Designing a minibinder against a LytTR-family regulator

Target, a LytTR-family transcriptional regulator from Eubacteriales (possibly one domain of it): MRVNIIENSDTKEIFAEIHCTEVTAEVRRLESYIANFDGRIKGECDREVCYVEIKDILYFESVDNKTFIYTEDKVLTAELRLYEIEKKLSERDFFRCSKSVVVNIGKIVKLKPEISRNIIATLDNGESVVISRRYVPELKRIIGAED
Starting minibinder, 84 residues: SPEFDVDPDSPEGKVMQRLRHLRREIARFRKALGPRAAELDYRLLEAAERILASGLSAEEKQRLVSEVMEAFDAHREAVRRAAQ

A model of the two together, with the target as the first chain:
């Protein structure tokens, strides 16, 4: 594979072209890799492809074996499972807080411990997600509350 | 809070997850459409809340909430087609 960099002062944003003889599964994987470089996740809204900026994502939730992406103003579906999202976003302050939720730690504004040892996380849009007690030790390690 | 103390893997927890998802979907849909979508979405949300508050079994609640979810999906599709 050959890569060329073209510097042009008139270019307003990074874009890329893939030149290939045939669109194979390998080419599609490369397309996704490039598209995700700018901190976007591919989702689907109303049967159309929509790219969502990672900074705008509040959380992911698995409901009935479908993965949903929640932003302040949108709900999208994703083809990725939560474990794949967790891996893809391992460097982006996302945290798996239950079997069904991966939350953006950067969107959390309040944490409230419950008697059950769960923690209720309030997000900056006023919604809440549950940090299941099983996942609380890892959260405390990430935010430095254990030390 | 009792809402967040339910075991998420129990039948009751799955009902709560479906209802929470529906509320969040409707909220975003109403925000996108403004007053044009308000009346039917409000009725669907009210129906789902009445199902949750009922004395029905978790299995029956789950089935009925799924019917409300299907009705919302149909409503959303109808609005999408009318906007084209």
């Amino acid at each position: 594979m050959r890569v060329n960099i073209i510097e042009n002062s008139d270019t307003k944003e990074i874009f890329a072209e893939i030149h290939c003889t045939e669109v194979t599964a390998e080419v599609r994987r490369l397309e996704s890799y490039i598209a995700n470089f700018d901190g976007r996740i591919k989702g689907e809204c109303d049967r159309e492809v929509c790219y969502v900026e990672i900074k705008d994502i509040l959380y992911f939730e698995s409901v009935d074996n479908k993965t949903f992406i929640y932003t302040e103003d949108k709900v999208l579906t994703a083809e990725l499972r939560l474990y794949e999202i967790e891996k893809k976003l391992s460097e982006r302050d996302f945290f798996r807080c239950s079997k069904s939720v991966v939350v953006n730690i950067g969107k959390i504004v309040k944490l409230k411990p419950e008697i059950s040892r769960n923690i209720i996380a309030t997000l900056d849009n006023g919604e809440s997600v549950v940090i299941s007690r099983r996942y609380v030790p890892e959260l405390k390690r990430i935010i430095g509350a254990e030390d | 809070s009792p809402e967040f103390d339910v075991d998420p893997d129990s039948p009751e927890g799955k009902v709560m997850q479906r209802l929470r998802h529906l509320r969040r979907e409707i909220a975003r849909f109403r925000k996108a459409l403004g007053p044009r979508a308000a009346e039917l979405d409000y009725r669907l949300l009210e129906a789902a809340e009445r199902i949750l508050a009922s004395g029905l079994s978790a299995e029956e609640k789950q089935r009925l909430v799924s019917e409300v979810m299907e009705a919302f999906d149909a409503h959303r599709e109808a609005v999408r087609r009318a906007a084209q």

LytTR domains are DNA-binding modules found in many bacterial regulators. The site here is mostly strands and loops of the target. It mixes acidic residues (Asp46, Glu61, Asp64, Glu72, Asp73, Glu127), a greasy and aromatic strip (Tyr59, Val63, Phe68, Tyr70, Val75) and a basic spot at Lys99.

The starting binder meets it mainly with its first helix. There Gln17, Arg18, His21, Arg24, Arg28 and Lys31 face the acids and aromatics, while Asp9, in the loop before that helix, pairs with Lys99. Every structure and every outcome below is a computer prediction; nothing has been measured.

Q: Would the P8E, A38D mutant bind the target better or worse than the starting design?
A: Better, by prediction, so both mutations are carried forward. Pro8, in the N-terminal loop, touches nothing on the target. Glu8 packs against the target's Lys99 and hydrogen-bonds to its backbone, and an acid plausibly suits that basic neighbor. Position 38 has no target contact before or after, though the pair was only tested together.

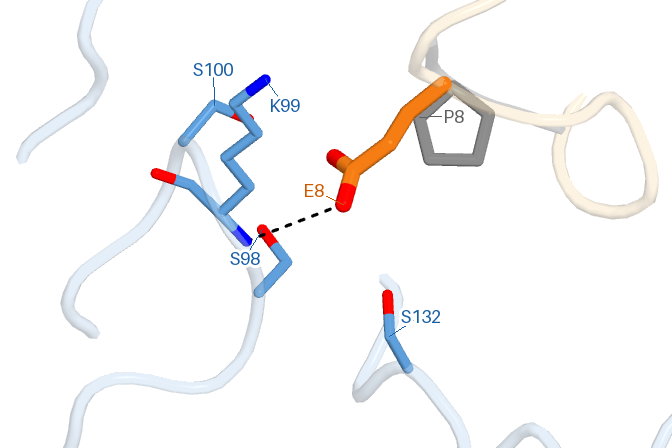
Close-up of P8E, with the old side chain in gray, the new one in orange and the target's Ser98, Lys99, Ser100 and Ser132 in blue. Each close-up shows one of several predicted models, with close polar atoms joined by dashes; a bond that most other predictions lack is treated as absent in the text.

Q: Would you kindly tell me whether the V6L, E25M, F29R mutant is a gain or a loss for binding?
A: Seemingly a gain, in the model, and all three mutations join the running best. On the first helix, Glu25 packs on the target's Val75, and Met25 only grazes it. A greasy side chain should still suit valine better than an acid does. Leu6 and Arg29 make no steady contact, so the contacts explain the gain only in part.

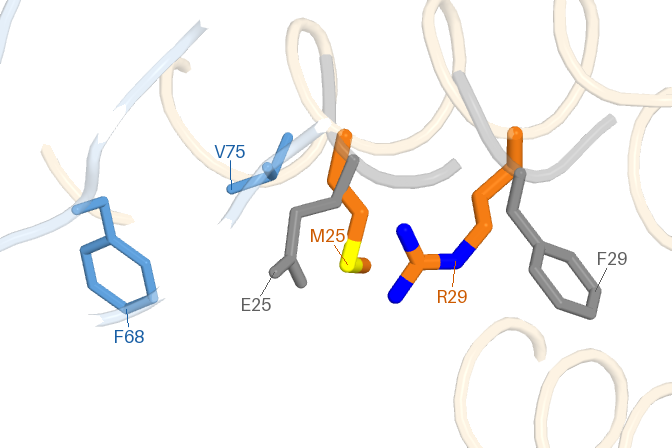
Close-up of E25M and F29R, with the target's Phe68 and Val75.

Q: Label the R24K, M69F, V79K mutant as gain, loss or neutral with respect to binding.
A: Loss, as predicted, so the running best stays as it was. On the first helix, Lys24 keeps Arg24's contacts with the target's Tyr59 and Tyr70 and its salt bridge to Glu61, but drops a hydrogen bond to the backbone of Ser128. Phe69 and Lys79, on the third helix, touch nothing. The binder's own Asp73 now sits near the target's Asp46, where like charges may repel. Which mutation is to blame stays open.

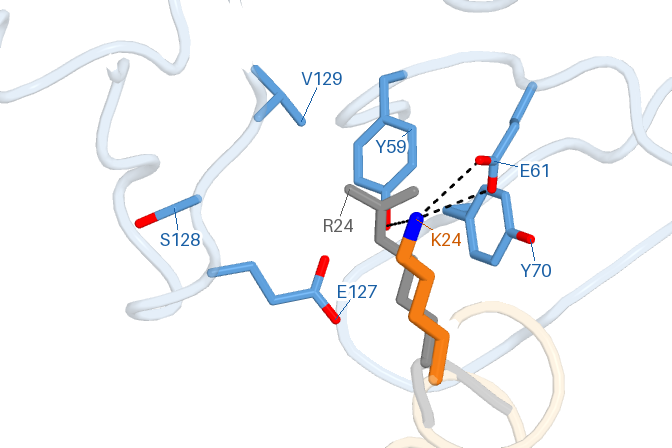
Close-up of R24K, with the target's Tyr59, Glu61, Tyr70, Glu127, Ser128 and Val129.

Q: Is the H75Y mutant a weaker or stronger partner for the target?
A: Weaker, it appears from the prediction, and the mutation is dropped. Residue 75, on the third helix, touches no target residue as histidine or as tyrosine. The model even gains salt bridges nearby, from Arg76 to the target's Asp46 and from Glu77 to its Arg47. The contacts do not explain this result.

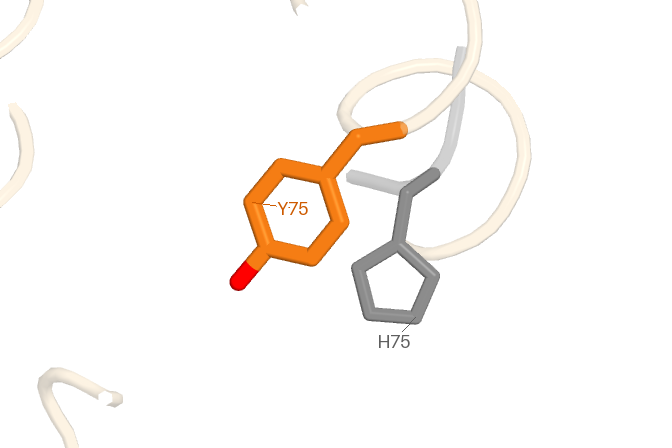
Close-up of H75Y, the old binder laid onto the new pose, with no target residue close enough to be drawn.

Q: Is binding to the target preserved in the E8M, R28E, K31E mutant?
A: No, it's predicted to be greatly reduced, and the running best stands. The model no longer places this binder with confidence, so its new contacts can't be read. Before the change, Arg28 pairs with the target's Glu127 and Lys31 with its Glu72. Turning both into acids probably sets like charges against each other, although losing Glu8 may also matter.

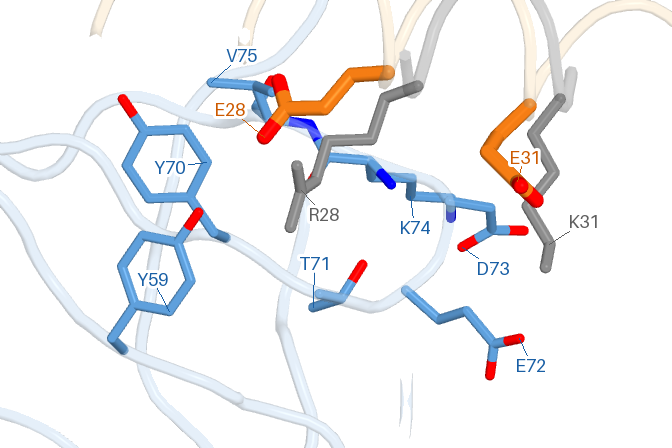
Close-up of R28E and K31E, the mutant laid onto the earlier design's pose, with the target's Tyr59, Tyr70, Thr71, Glu72, Asp73, Lys74 and Val75.

Q: Would the R28Y mutant bind the target better or worse than the running best?
A: Worse, by prediction, so Arg28 stays. Tyr28 still packs on the target's Asp73, Lys74 and Val75, but it gives up the salt bridge to Glu127 and the hydrogen bond to Thr71's backbone. Tyrosine has no positive charge to offer this acidic corner, which likely outweighs a few new contacts made by the N-terminal loop.

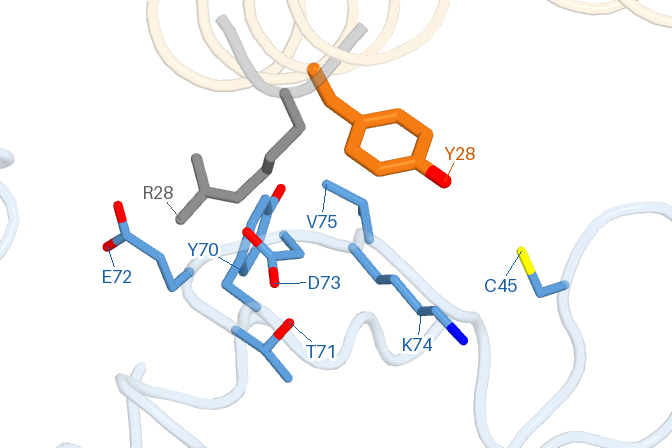
Close-up of R28Y, with the target's Cys45, Tyr70, Thr71, Glu72, Asp73, Lys74 and Val75.

Q: Would you say the G13W, R24K, G55S mutant is a gain or a loss for binding?
A: Seemingly a gain, in the model, and all three mutations are carried forward. Trp13, at the start of the first helix, lightly brushes the target's Ser100, where glycine reached nothing. Lys24 again keeps Tyr59, Tyr70 and Glu61 while losing the bond to Ser128's backbone, so that loss alone need not sink a design. Ser55, in a loop, makes no contact. The added reach of tryptophan may help, but no mutation was tested alone.

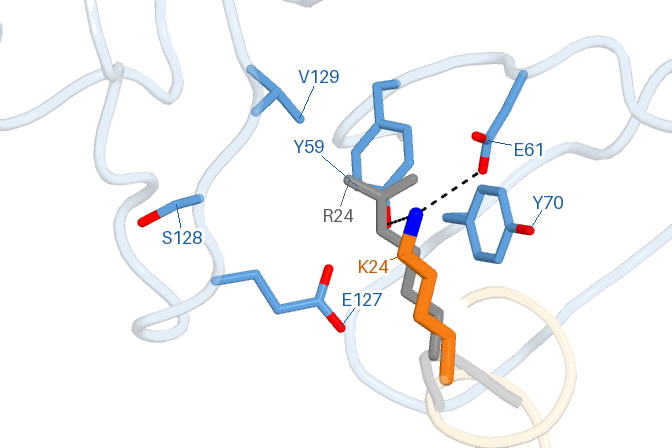
Close-up of R24K, with the target's Tyr59, Glu61, Tyr70, Glu127, Ser128 and Val129.

Q: Label the A32G mutant as gain, loss or neutral with respect to binding.
A: Loss, and a large one by prediction; Ala32 stays. It lies on the first helix and only grazes the target's Asp73, so little direct contact is at stake. Glycine makes helices more flexible, which may be why the model loses its confident placement of the binder.

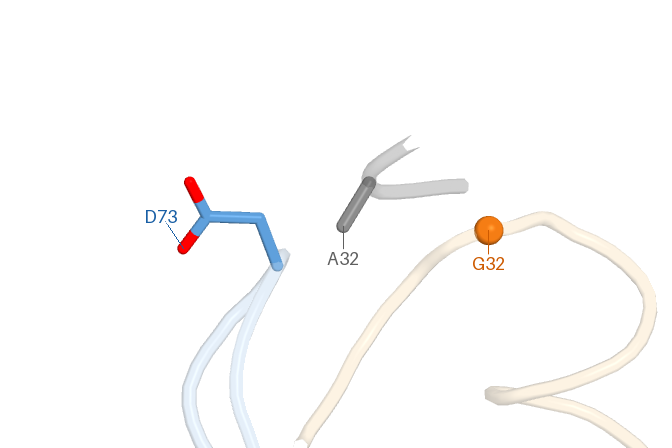
Close-up of A32G, with the target's Asp73.

Q: Is the R28S mutant a weaker or stronger partner for the target?
A: Weaker, the prediction suggests, and Arg28 is kept again. Ser28 hydrogen-bonds to the backbone of the target's Asp73 and packs on Lys74 and Val75, but loses the salt bridge to Glu127. Lys24 shifts its own salt bridge from Glu61 to Glu127, as if to fill in. A short, uncharged side chain probably can't replace arginine here.

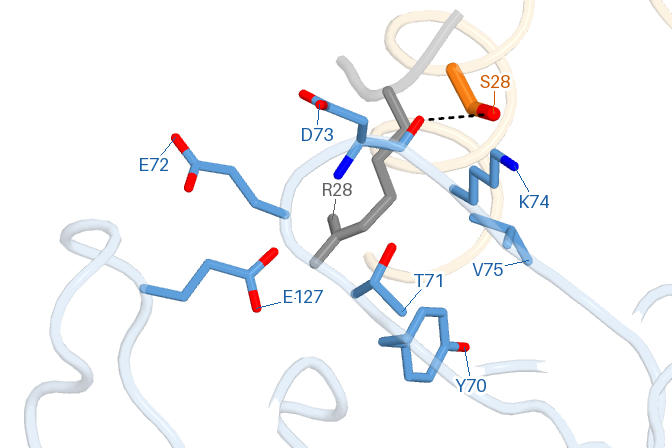
Close-up of R28S, with the target's Tyr70, Thr71, Glu72, Asp73, Lys74, Val75 and Glu127.

Q: Is binding to the target preserved in the D9W mutant?
A: No, it's reduced in the prediction, so Asp9 remains. In the N-terminal loop, Asp9 forms a salt bridge with the target's Lys99. Trp9 packs on the same lysine but has no charge to pair with it, and the lost pairing is the likely cost.

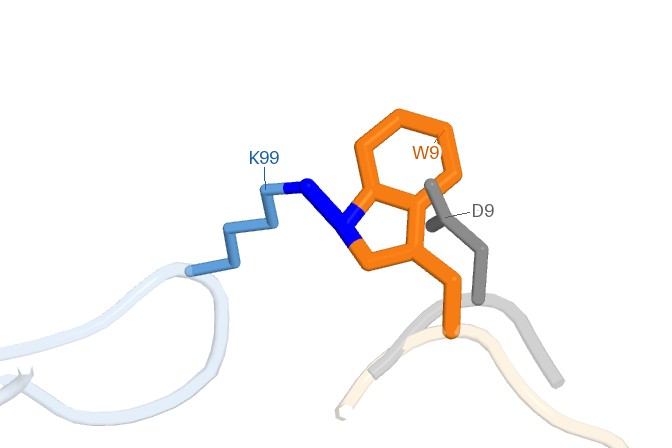
Close-up of D9W, with the target's Lys99.

Q: Would the V15I, I26M mutant bind the target better or worse than the running best?
A: Worse, as modelled, and neither mutation is kept. Both positions are on the first helix, and neither touches the target before or after. Neighbors even pick up contacts: His21 with the target's Val63, Met25 with Val75, and Arg28 with Lys74's backbone. The contacts give no reason for the drop.

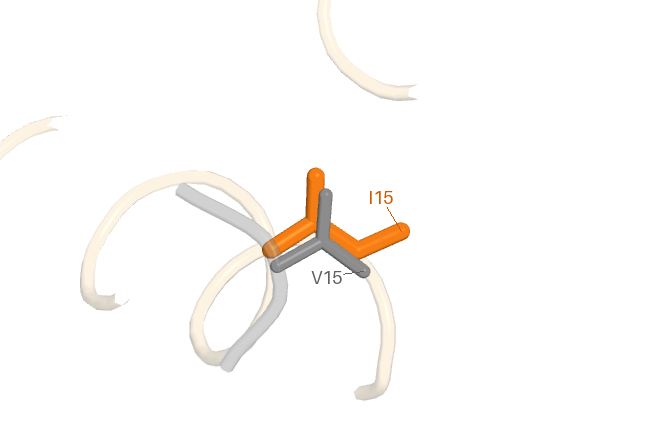
Close-up of V15I, with no target residue close enough to be drawn.

Q: Is the D9A, M25Y, K31R mutant a gain or a loss for binding, in your view?
A: Seemingly a loss, and a large one in the model; the running best is unchanged. Ala9 drops the salt bridge to the target's Lys99. Tyr25 packs on Val75 more firmly than Met25 did. Arg31 trades Lys31's salt bridge with Glu72 for a hydrogen bond to that residue's backbone and packing on Asp73. Lost charge pairing is a reasonable suspect, but the three changes can't be separated.

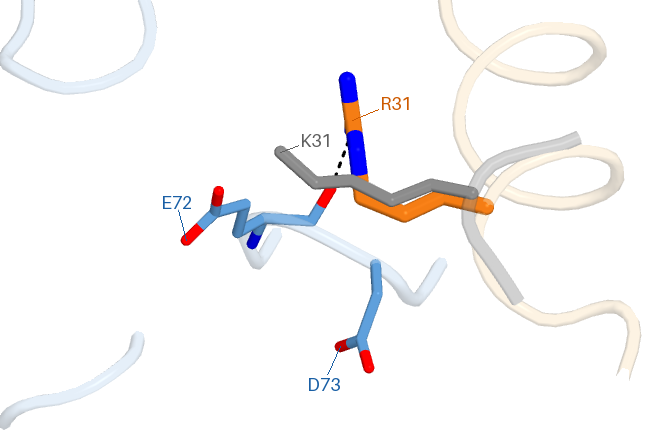
Close-up of K31R, with the target's Glu72 and Asp73.

Q: Label the R18S, R28L, K31E mutant as gain, loss or neutral with respect to binding.
A: Loss, again predicted to be large, and nothing is carried forward. Three basic residues of the first helix go at once; they had paired with the target's Asp64, Glu127 and Glu72. The model finds no placement it trusts. Removing so much positive charge from an acidic surface probably hurts, though the shares are unknown.

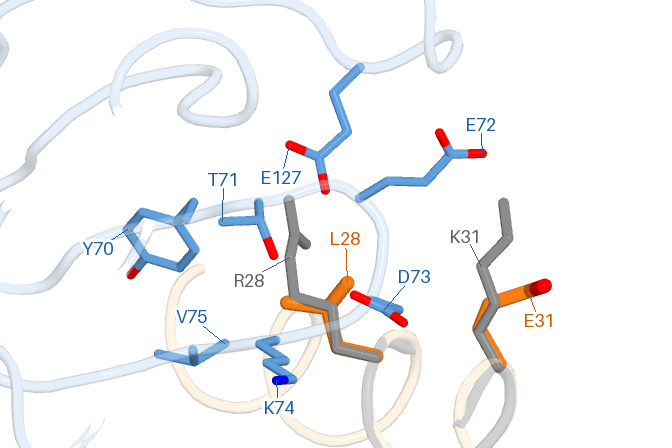
Close-up of R28L and K31E, the mutant laid onto the earlier design's pose, with the target's Tyr70, Thr71, Glu72, Asp73, Lys74, Val75 and Glu127.

Q: Is the R23V mutant a weaker or stronger partner for the target?
A: Stronger, it appears from the prediction, and Val23 joins the running best. Residue 23, on the first helix, touches no target residue in either form. Around it, His21 gains packing on the target's Val63, Met25 on Val75, and Arg28 a hydrogen bond to Lys74's backbone. Similar gains accompanied V15I and I26M, so they don't settle the cause.

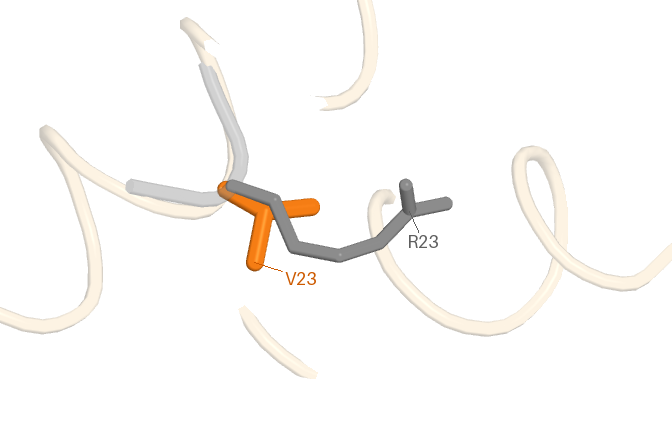
Close-up of R23V, with no target residue close enough to be drawn.

Q: Is binding to the target preserved in the Y42F, S55G mutant?
A: Yes, essentially preserved, by prediction, and the running best stays as it is. Residue 42 is on the second helix and residue 55 in a loop, both without target contacts. Losing a hydroxyl at each, away from the interface, would be expected to matter little.

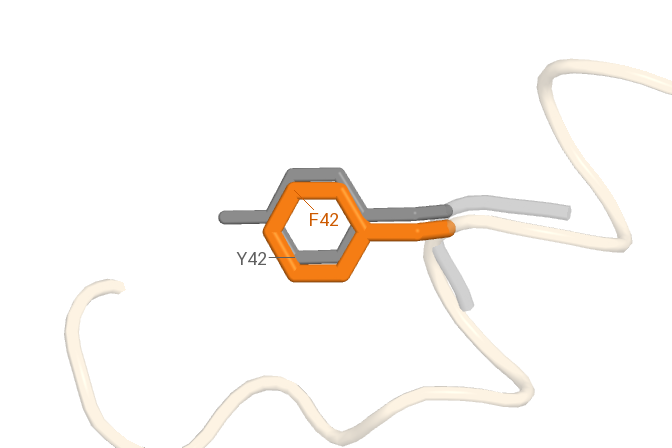
Close-up of Y42F, with no target residue close enough to be drawn.

Q: Would the Q17F mutant bind the target better or worse than the running best?
A: Far worse, as predicted, so Gln17 stays. On the first helix, Gln17 hydrogen-bonds to the target's Glu61 and to Ser62's backbone while packing on Val63. Phe17 packs on more residues, including Ser100 and Val101, but can form neither hydrogen bond. Burying polar groups against a greasy ring is the probable penalty.

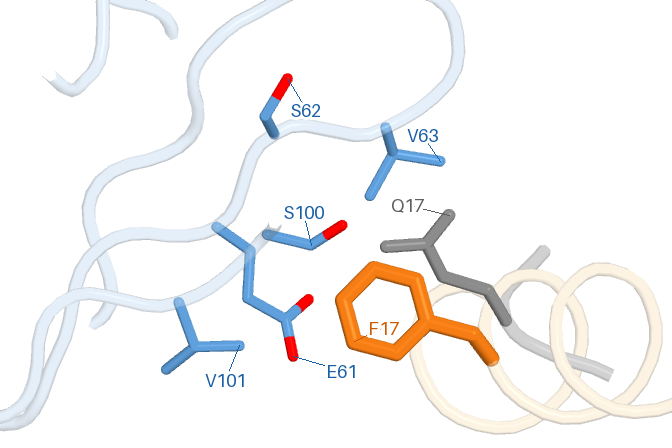
Close-up of Q17F, with the target's Glu61, Ser62, Val63, Ser100 and Val101.

Q: Would the D5A, E8S, Q17T mutant be a gain or a loss for binding?
A: Seemingly a loss, and a large one in the model; none of the three is kept. Ala5 drops a salt bridge to the target's Arg133, Ser8 barely reaches Lys99, and Thr17 keeps only the packing on Val63. All three replacements are shorter and lose polar contacts, a likely reason, though not one that can be divided among them.

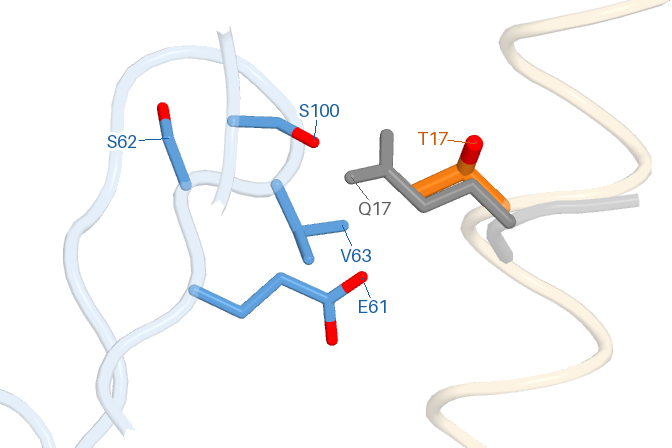
Close-up of Q17T, with the target's Glu61, Ser62, Val63 and Ser100.

The best design overall is therefore the R23V mutant, which carries V6L, P8E, G13W, R23V, R24K, E25M, F29R, A38D and G55S. It is predicted to bind far better than the starting design.

Final design: SPEFDLDEDSPEWKVMQRLRHLVKMIARRRKALGPRADELDYRLLEAAERILASSLSAEEKQRLVSEVMEAFDAHREAVRRAAQ

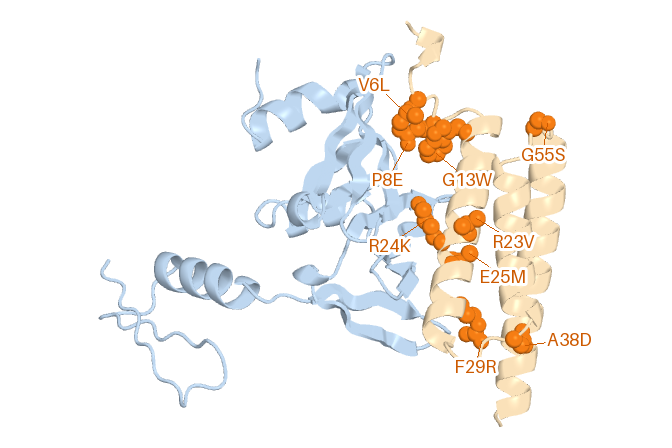
The whole final complex, with the target in pale blue, the binder in pale orange and the side chains that differ from the start as orange spheres.

What does this target want from a binder? The predictions favor a basic first helix set against its acids. Arg28 has the clearest support: tyrosine and serine each lowered the prediction on their own, and glutamate and leucine failed in company. Lys31 and Arg18 look useful for Glu72 and Asp64, but were only changed alongside other residues. At position 24, lysine or arginine can serve, since both reach Tyr59, Tyr70 and Glu61.

Position 17 wants a polar side chain long enough to reach Glu61 and Ser62's backbone; phenylalanine alone was costly. Near Lys99, an acid at position 9 is favored over tryptophan, and Glu8 looks helpful, as does Asp5 beside Arg133, though these two rest on combined changes. Methionine at position 25 sits acceptably by Val75.

Avoid acids facing Glu72, Asp73 and Glu127, and avoid glycine at position 32. Treat residues away from the interface with care too: H75Y and R23V both shifted the prediction without touching the target, for reasons the contacts don't show.